Side-chain changes in a minibinder against a PEGA domain protein

The target is a PEGA domain protein from Aeoliella mucimassa.

Target sequence: MSKLVRSQKCRYIPGKWALAAVVTVAFALAGCQGGNGVTLSGKVTLDGQDVPNGRISFVPLGAGPTASARIEAGKYEVLISEVPLPANYLVRVSSMQPTGIMIKHPDAEGGQLAEEKEVIPAKYNTNSELTIELTSSMEPTWDIELTTDK

Starting binder sequence: SEIEYYINYIYKLIREIEERKKPGDEDVVNEYYEMLMDIEKERDKVPPEEILRELKKLLRMVKNYLQ

This is the structural model for those sequences.
């Protein structure tokens, strides 16, 4: 297996161990091997309005893990760990909004639920056509503008 | 409708799991959301009683995990 080697600019320890610092060096860049996560963040809007709360999920079309995050105050932040790059992902967005009606089921413990309905169109939800390619050089911000139009 | 009730209940419970912020829960939350999406995707293609059966199975899974 390959060895960990790195040093940048350090005050030297006098003597022969200055070269050994080169061997154990480079924590300044990454800190550890195998930092494979992609952090992605942004805003989510529907017809120009912030999606106040909901969920965004990232489903791999190839290799990689599924990941998701909450949408809060129109914003999301997700970490997709251990993804071999580049990777193509299907993106699903969900936002359940209250209708103002209380519903009850005979078997429901505790009584009533506030009814909520999905407001995100199926083309971004159950039948999502929204995709993104993850790359090591991509911008960490991805704003998502959804529309109820076709 | 009864389908809408189960969908709402499942979403509520998944949200409760997520809000606990326990290590290891994230993968399970992702899986349950995707299972629910897959059931909802089939909603118009299969009889409603079959959808109800699948929703009840998923609800039981989520409740057992949360317990």
């Amino acid at each position: 297996m390959s060895k960990l080697v790195r040093s940048q600019k350090c005050r030297y320890i006098p003597g022969k161990w200055a070269l050994a610092a080169v061997v154990t060096v480079a924590f300044a860049l990454a800190g550890c091997q195998g930092g494979n996560g992609v952090t992605l963040s942004g805003k989510v809007t529907l017809d120009g309005q912030d999606v106040p709360n909901g969920r965004i999920s990232f489903v791999p079309l190839g290799a990689g893990p599924t990941a998701s995050a909450r949408i809060e105050a129109g914003k999301y932040e997700v970490l997709i760990s251990e993804v071999p790059l580049p990777a193509n992902y299907l993106v699903r967005v969900s936002s359940m909004q209250p209708t103002g009606i209380m519903i009850k089921h005979p078997d429901a413990e505790g009584g009533q639920l506030a009814e909520e309905k999905e407001v995100i169109p199926a083309k971004y939800n159950t039948n999502s056509e929204l995709t993104i390619e993850l790359t090591s050089s991509m911008e960490p911000t991805w704003d998502i503008e959804l529309t109820t139009d076709k | 409708s009864e389908i809408e009730y189960y969908i709402n209940y499942i979403y509520k419970l998944i949200r409760e799991i997520e809000e606990r912020k326990k290590p290891g829960d994230e993968d399970v939350v992702n899986e349950y959301y995707e299972m629910l999406m897959d059931i909802e995707k089939e909603r118009d293609k299969v009889p409603p009683e079959e959808i109800l059966r699948e929703l009840k199975k998923l609800l039981r899974m989520v409740k057992n995990y949360l317990q």

All structures and binding effects described here are computed predictions, and none has been measured.

The first variant makes the change N8D in helix 1 of the binder, where Asn8 rests against the target's Glu116 and hydrogen-bonds to its backbone. Predicted binding is essentially unchanged, and the starting design is retained. Asp8 keeps both interactions while bringing a negative charge near Glu116, a mismatch that this site appears to tolerate.

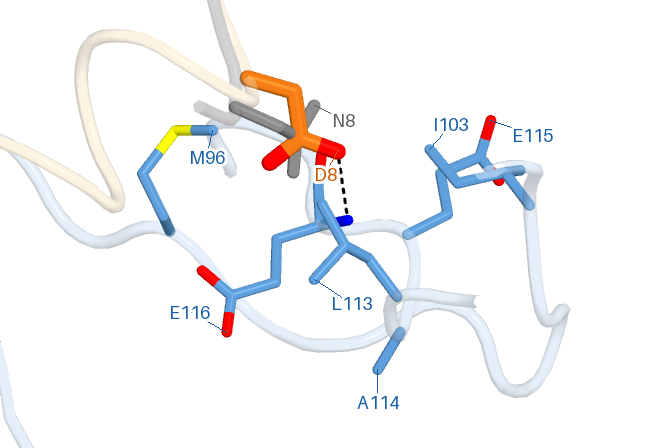
N8D, with the old side chain in gray, the new one in orange and target residues, including Ile103, Leu113 and Glu116, in blue. The close-ups each come from a single predicted structure, whose polar contacts are dashed; the text follows the consensus of the predictions, so the two can differ.

M37Q replaces a helix 2 methionine that lies against the target's Arg92. The change is predicted to improve binding, and the variant becomes the best design so far. Gln37 only grazes target residues Arg92, Ser94, Asn125 and Thr126. The binder shifts, however, so that its Tyr9 meets the target's His105, Pro106 and Asp107. Similar Tyr9 contacts brought no benefit with N8D, so the cause of the gain is unclear.

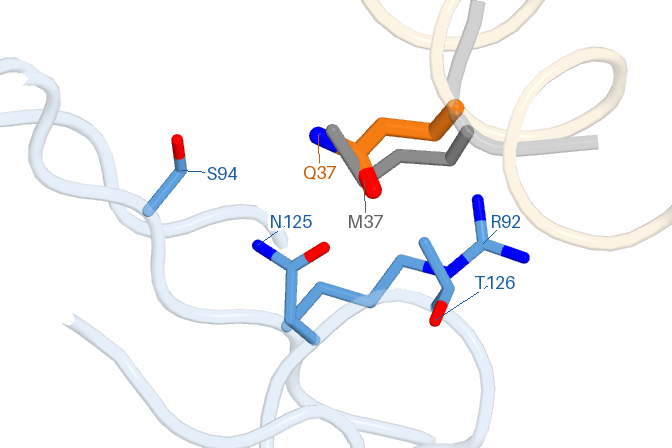
M37Q beside target residues Arg92, Ser94, Asn125 and Thr126.

The next variant combines Y5Q, Y11N and Q37M. Beforehand, Tyr5 contacts the target's Ile103, Lys104 and Pro106, Tyr11 contacts its Met96, and Gln37 lies loosely near its Arg92. The combination is superior by the score and is carried forward. Gln5 keeps Lys104 and Pro106, Asn11 still reaches Met96, and the restored Met37 again lies against Arg92. Only the two tyrosine replacements now distinguish the binder from the start, which suggests that smaller polar residues suit this part of helix 1, although neither can be credited individually.

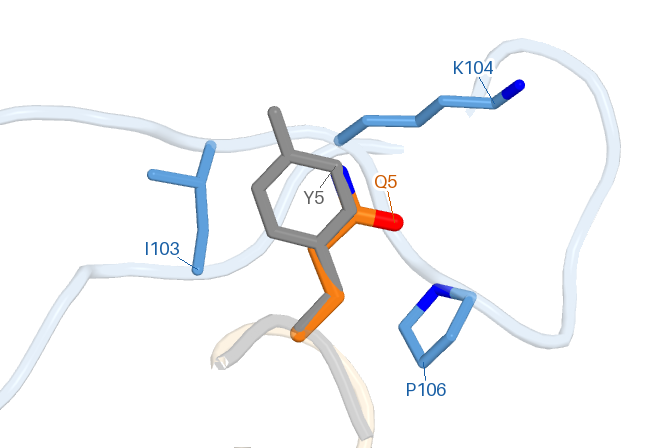
Y5Q with target residues Ile103, Lys104 and Pro106.

E40T shortens a helix 2 residue that only brushes the target's Thr126. The score is about level, and the change is not adopted. Thr40 makes firmer contact with Thr126, and the binder's Lys12 gains a salt bridge to the target's Glu116 and a hydrogen bond to its Ala114 backbone. These additions seem to count for little.

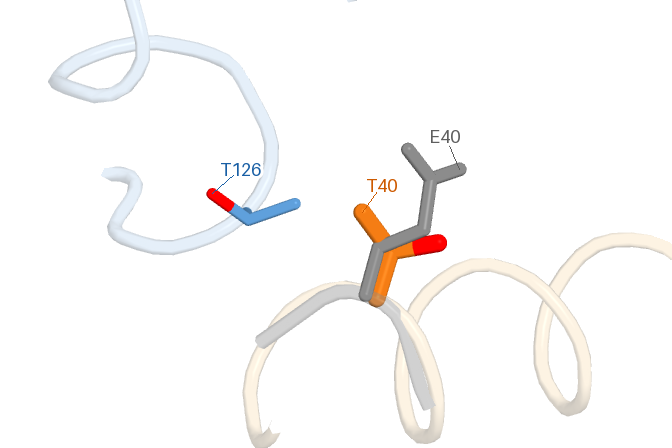
E40T next to the target's Thr126.

Q5W places a large aromatic side chain where Gln5 touches the target's Lys104 and Pro106. It is predicted to diminish binding, so Gln5 stays. Trp5 spreads over target residues Ile103, Lys104, His105 and Leu113 and hydrogen-bonds to the Gly111 backbone. Meanwhile, the binder's Tyr6 and Tyr9 lose Pro106, Tyr9 loses His105, and Glu2 comes near the like-charged Asp107 of the target. The bulky ring probably wins its own contacts by unsettling those of its neighbors.

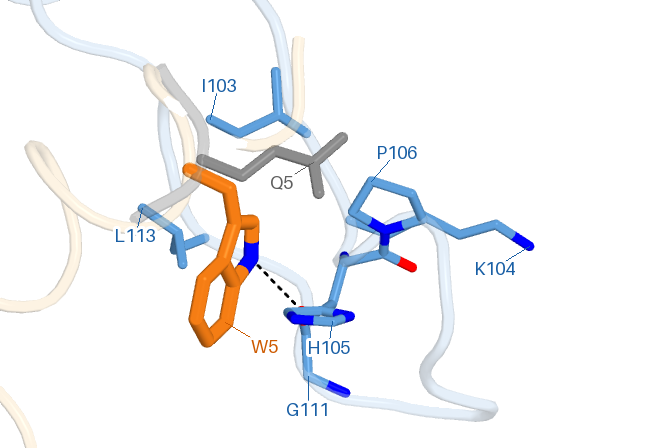
Q5W with target residues Ile103, Lys104, His105, Pro106, Gly111 and Leu113.

In helix 2, N30Y replaces an asparagine that hydrogen-bonds to the target's Ser68. This variant is inferior by the score and is set aside. Tyr30 lies over target residues Ser57, Thr66 and Ser68 without that hydrogen bond, and the binder's Lys63 loses its packing against the target's Asp107. The ring may be too large to let the helix sit well on this patch of small side chains.

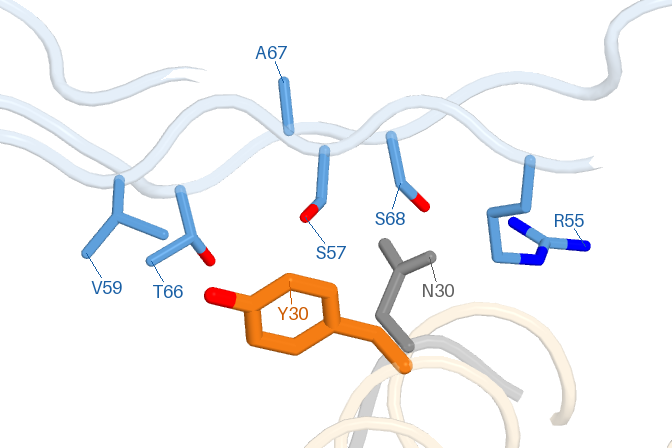
N30Y among target residues Ser57, Thr66, Ala67 and Ser68.

E4D trims a helix 1 glutamate that is in marginal contact with the target's Ile103. The predicted effect on binding is negligible, and Glu4 is kept. Asp4 has no persistent contact with the target, consistent with a peripheral position that contributes little.

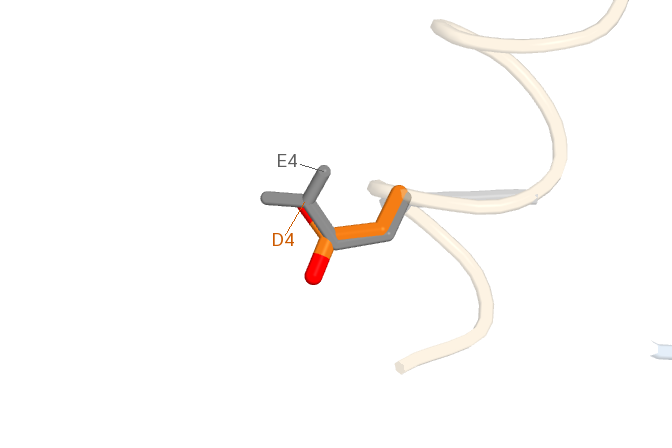
E4D, with the old binder superimposed on the new pose and no target residue near enough to be drawn.

Y33F removes the hydroxyl from a helix 2 ring that rests on the target's Arg55, Ser57 and Ser94. This change is predicted to boost binding and joins the best design so far. Phe33 contacts the same residues, so the contacts alone do not account for the gain. The tyrosine had no hydrogen bond to the target in the preceding design, and phenylalanine may keep the packing while avoiding the cost of partly burying an unpaired hydroxyl.

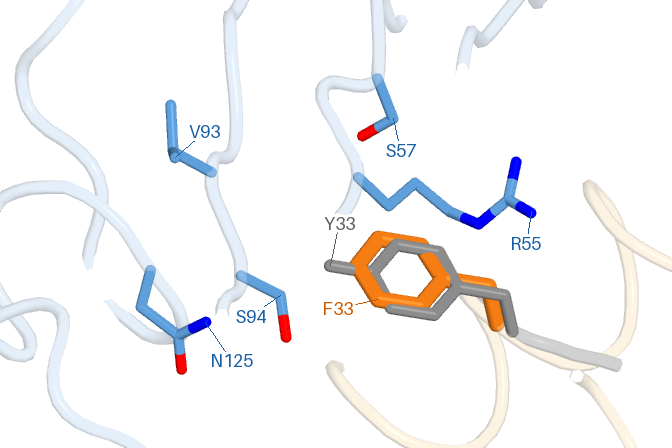
Y33F with target residues Arg55, Ser57 and Ser94.

Q5E introduces a negative charge where Gln5 meets the target's Lys104 and Pro106. The two designs score about equally, and glutamine is retained. Glu5 touches the same residues but forms no salt bridge with Lys104. Together with the tryptophan result, this suggests that size matters more than charge here.

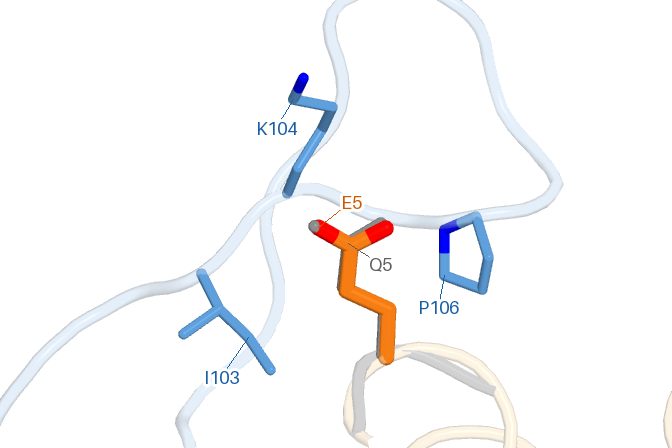
Q5E near target residues Ile103, Lys104 and Pro106.

M37H exchanges the methionine lying against the target's Arg92 for histidine. The change is predicted to impair binding and is dropped. His37 hydrogen-bonds to Arg92 and also reaches the target's Thr126, but the binder's Phe33, one helical turn away, loses the target's Ser57 and Ser94. A rigid ring may disturb Phe33 in a way that flexible methionine or glutamine does not.

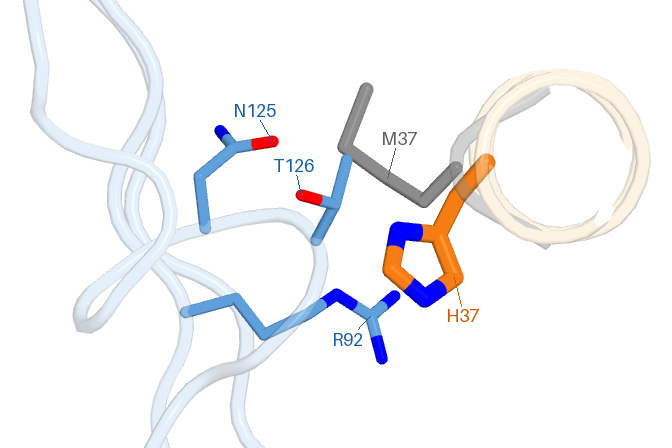
M37H beside target residues Arg92, Asn125 and Thr126.

N8Y enlarges Asn8, which now touches the target's Ile103 and Glu116 and hydrogen-bonds to the Glu116 backbone. By the score the variant is inferior, and Asn8 remains. Tyr8 preserves those interactions and adds target residues Met96, Leu113 and Glu115, so the contacts offer no direct explanation. Since aspartate was tolerated, the site may simply favor a compact side chain.

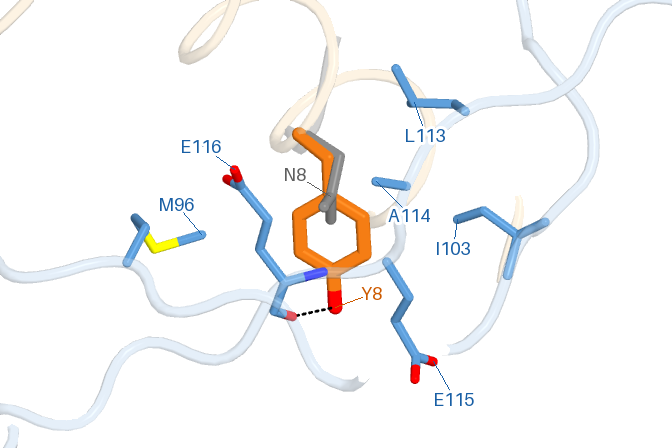
N8Y surrounded by target residues Met96, Ile103, Leu113, Glu115 and Glu116.

E19M removes the charge from a helix 1 residue that only skims the target's Arg70. Predicted binding holds steady, and the best design so far stands. Met19 is just as loosely engaged with Arg70, suggesting that the glutamate was contributing little in this pose.

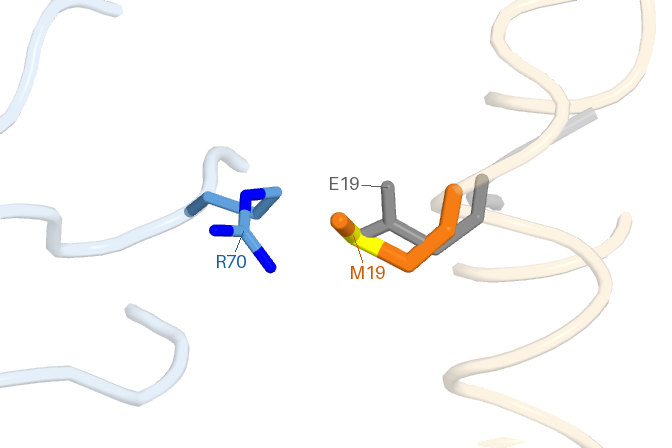
E19M next to the target's Arg70.

In helix 3, K63M replaces a lysine that packs against the target's Asp107 and forms a salt bridge with it. The score shows no clear difference, and Lys63 is kept. Met63 maintains the packing without the charge, so the salt bridge appears dispensable.

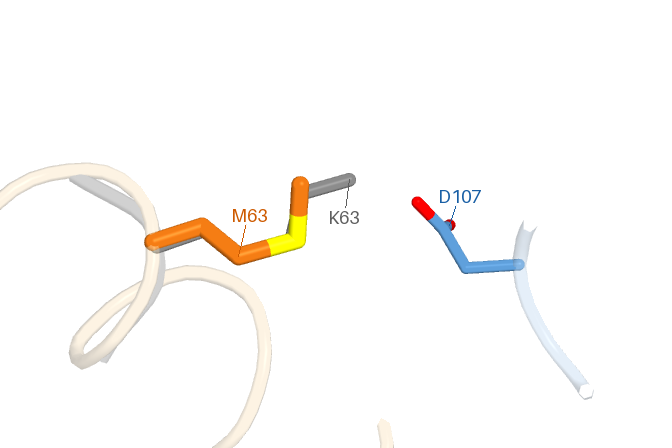
K63M next to the target's Asp107.

Another variant pairs E19D with N30A. Glu19 is barely in reach of the target's Arg70, and Asn30 hydrogen-bonds to its Ser68. Together the changes are predicted to improve binding, and both enter the best design so far. Asp19 forms a salt bridge with Arg70, the backbone of the binder's Arg15 gains a hydrogen bond to that arginine, and Ala30 settles against the target's Thr66 and Ala67. A better placed charge and a closer approach of helix 2 are both plausible reasons, but their contributions cannot be separated.

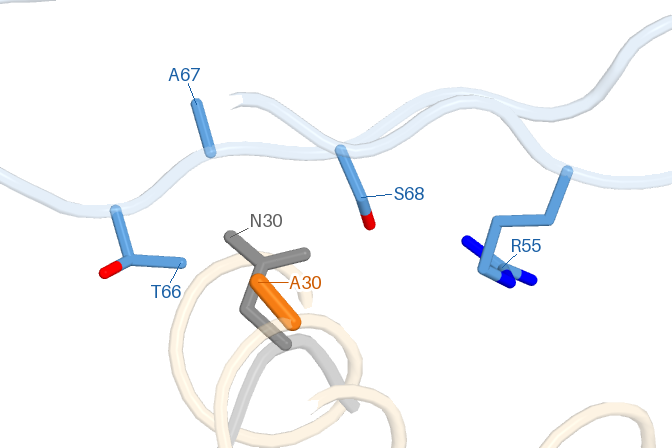
N30A with target residues Arg55, Thr66, Ala67 and Ser68.

Y9S removes a helix 1 ring that covers the target's His105, Pro106, Asp107 and Leu113. The variant scores about the same and is not carried forward. Ser9 retains only Pro106, but the binder's Lys12 now contacts the target's Leu113, Ala114 backbone and Glu116. Lys12 may compensate, or the tyrosine may contribute less than its footprint implies.

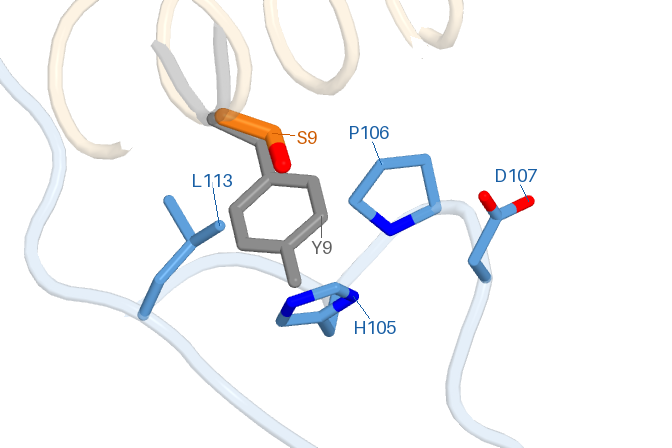
Y9S with target residues His105, Pro106, Asp107 and Leu113.

A30N, F33T and K63Y are then made together. Ala30 sits against the target's Thr66 and Ala67, Phe33 against its Arg55, Ser57 and Ser94, and Lys63 pairs with its Asp107. The set is predicted to diminish binding sharply and is discarded. Asn30 hydrogen-bonds to Ser68 and the Thr66 backbone of the target, Thr33 keeps only Arg55, and Tyr63 has no lasting target contact. Loss of the aromatic packing at position 33 is a likely contributor, though no change is isolated.

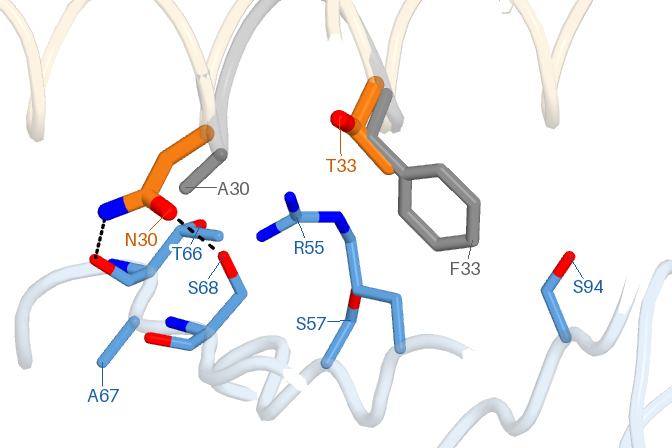
A30N and F33T with target residues Arg55, Ser57, Thr66, Ala67, Ser68 and Ser94.

A further variant combines N8H, M37T and D38E. Asn8 contacts the target's Ile103 and Glu116, while Met37 packs against its Arg92 and Asp38 forms a salt bridge with that arginine. The result is far inferior by the score, and none of the changes is kept. His8 holds the same contacts and adds the target's Glu115, Thr37 touches Arg92 and Thr126, and Glu38 preserves the salt bridge. Apart from the binder's Lys63 losing its packing on the target's Asp107, little in the contacts signals so large a drop. A ring at position 8 or threonine's poor helix propensity could contribute.

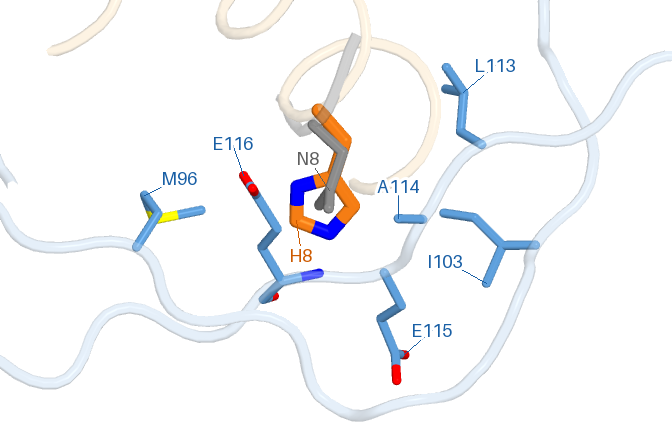
N8H with target residues Met96, Ile103, Leu113, Glu115 and Glu116.

The best design overall carries Y5Q, Y11N, E19D, N30A and Y33F. It is far superior to the starting design by the score, and its interface is predicted with confidence.

Final binder sequence: SEIEQYINYINKLIREIEDRKKPGDEDVVAEYFEMLMDIEKERDKVPPEEILRELKKLLRMVKNYLQ

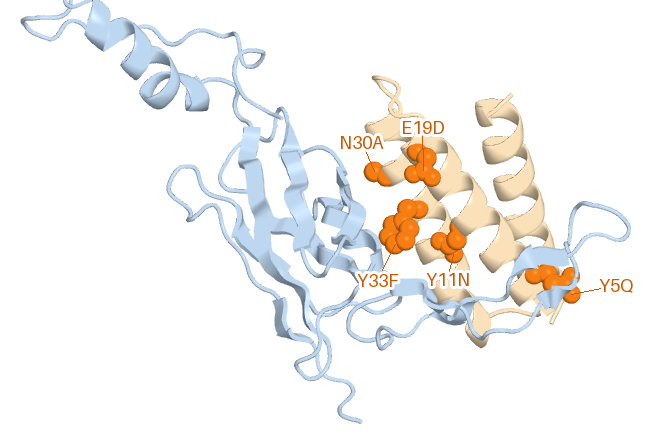
The final complex, with the target in pale blue, the binder in pale orange and the side chains that differ from the start as orange spheres.

The predictions favor a binder that meets the target's strand arginines with acidic side chains: Glu18 at Arg55 and Arg70, Asp19 at Arg70, and Glu34 and Asp38 at Arg92. Among these, position 33 does best with a hydroxyl-free aromatic ring over the target's Arg55, Ser57 and Ser94. The favored design also has a small residue at position 30, against the target's Thr66 and Ala67, and a flexible one at position 37, beside its Arg92.

Along the target's stretch from Ile103 to Glu116, the predictions favor modest polar side chains at binder positions 5 and 8, the latter hydrogen-bonded to the Glu116 backbone, while the binder's Arg15 pairs with the Glu116 side chain. Binder positions 4, 9, 40 and 63 each tolerate the single change tried. The changes to avoid are tryptophan at 5, tyrosine at 8 or 30, histidine at 37 and probably loss of the ring at 33. Each of those added rings touches more of the target, yet each is predicted to impair binding.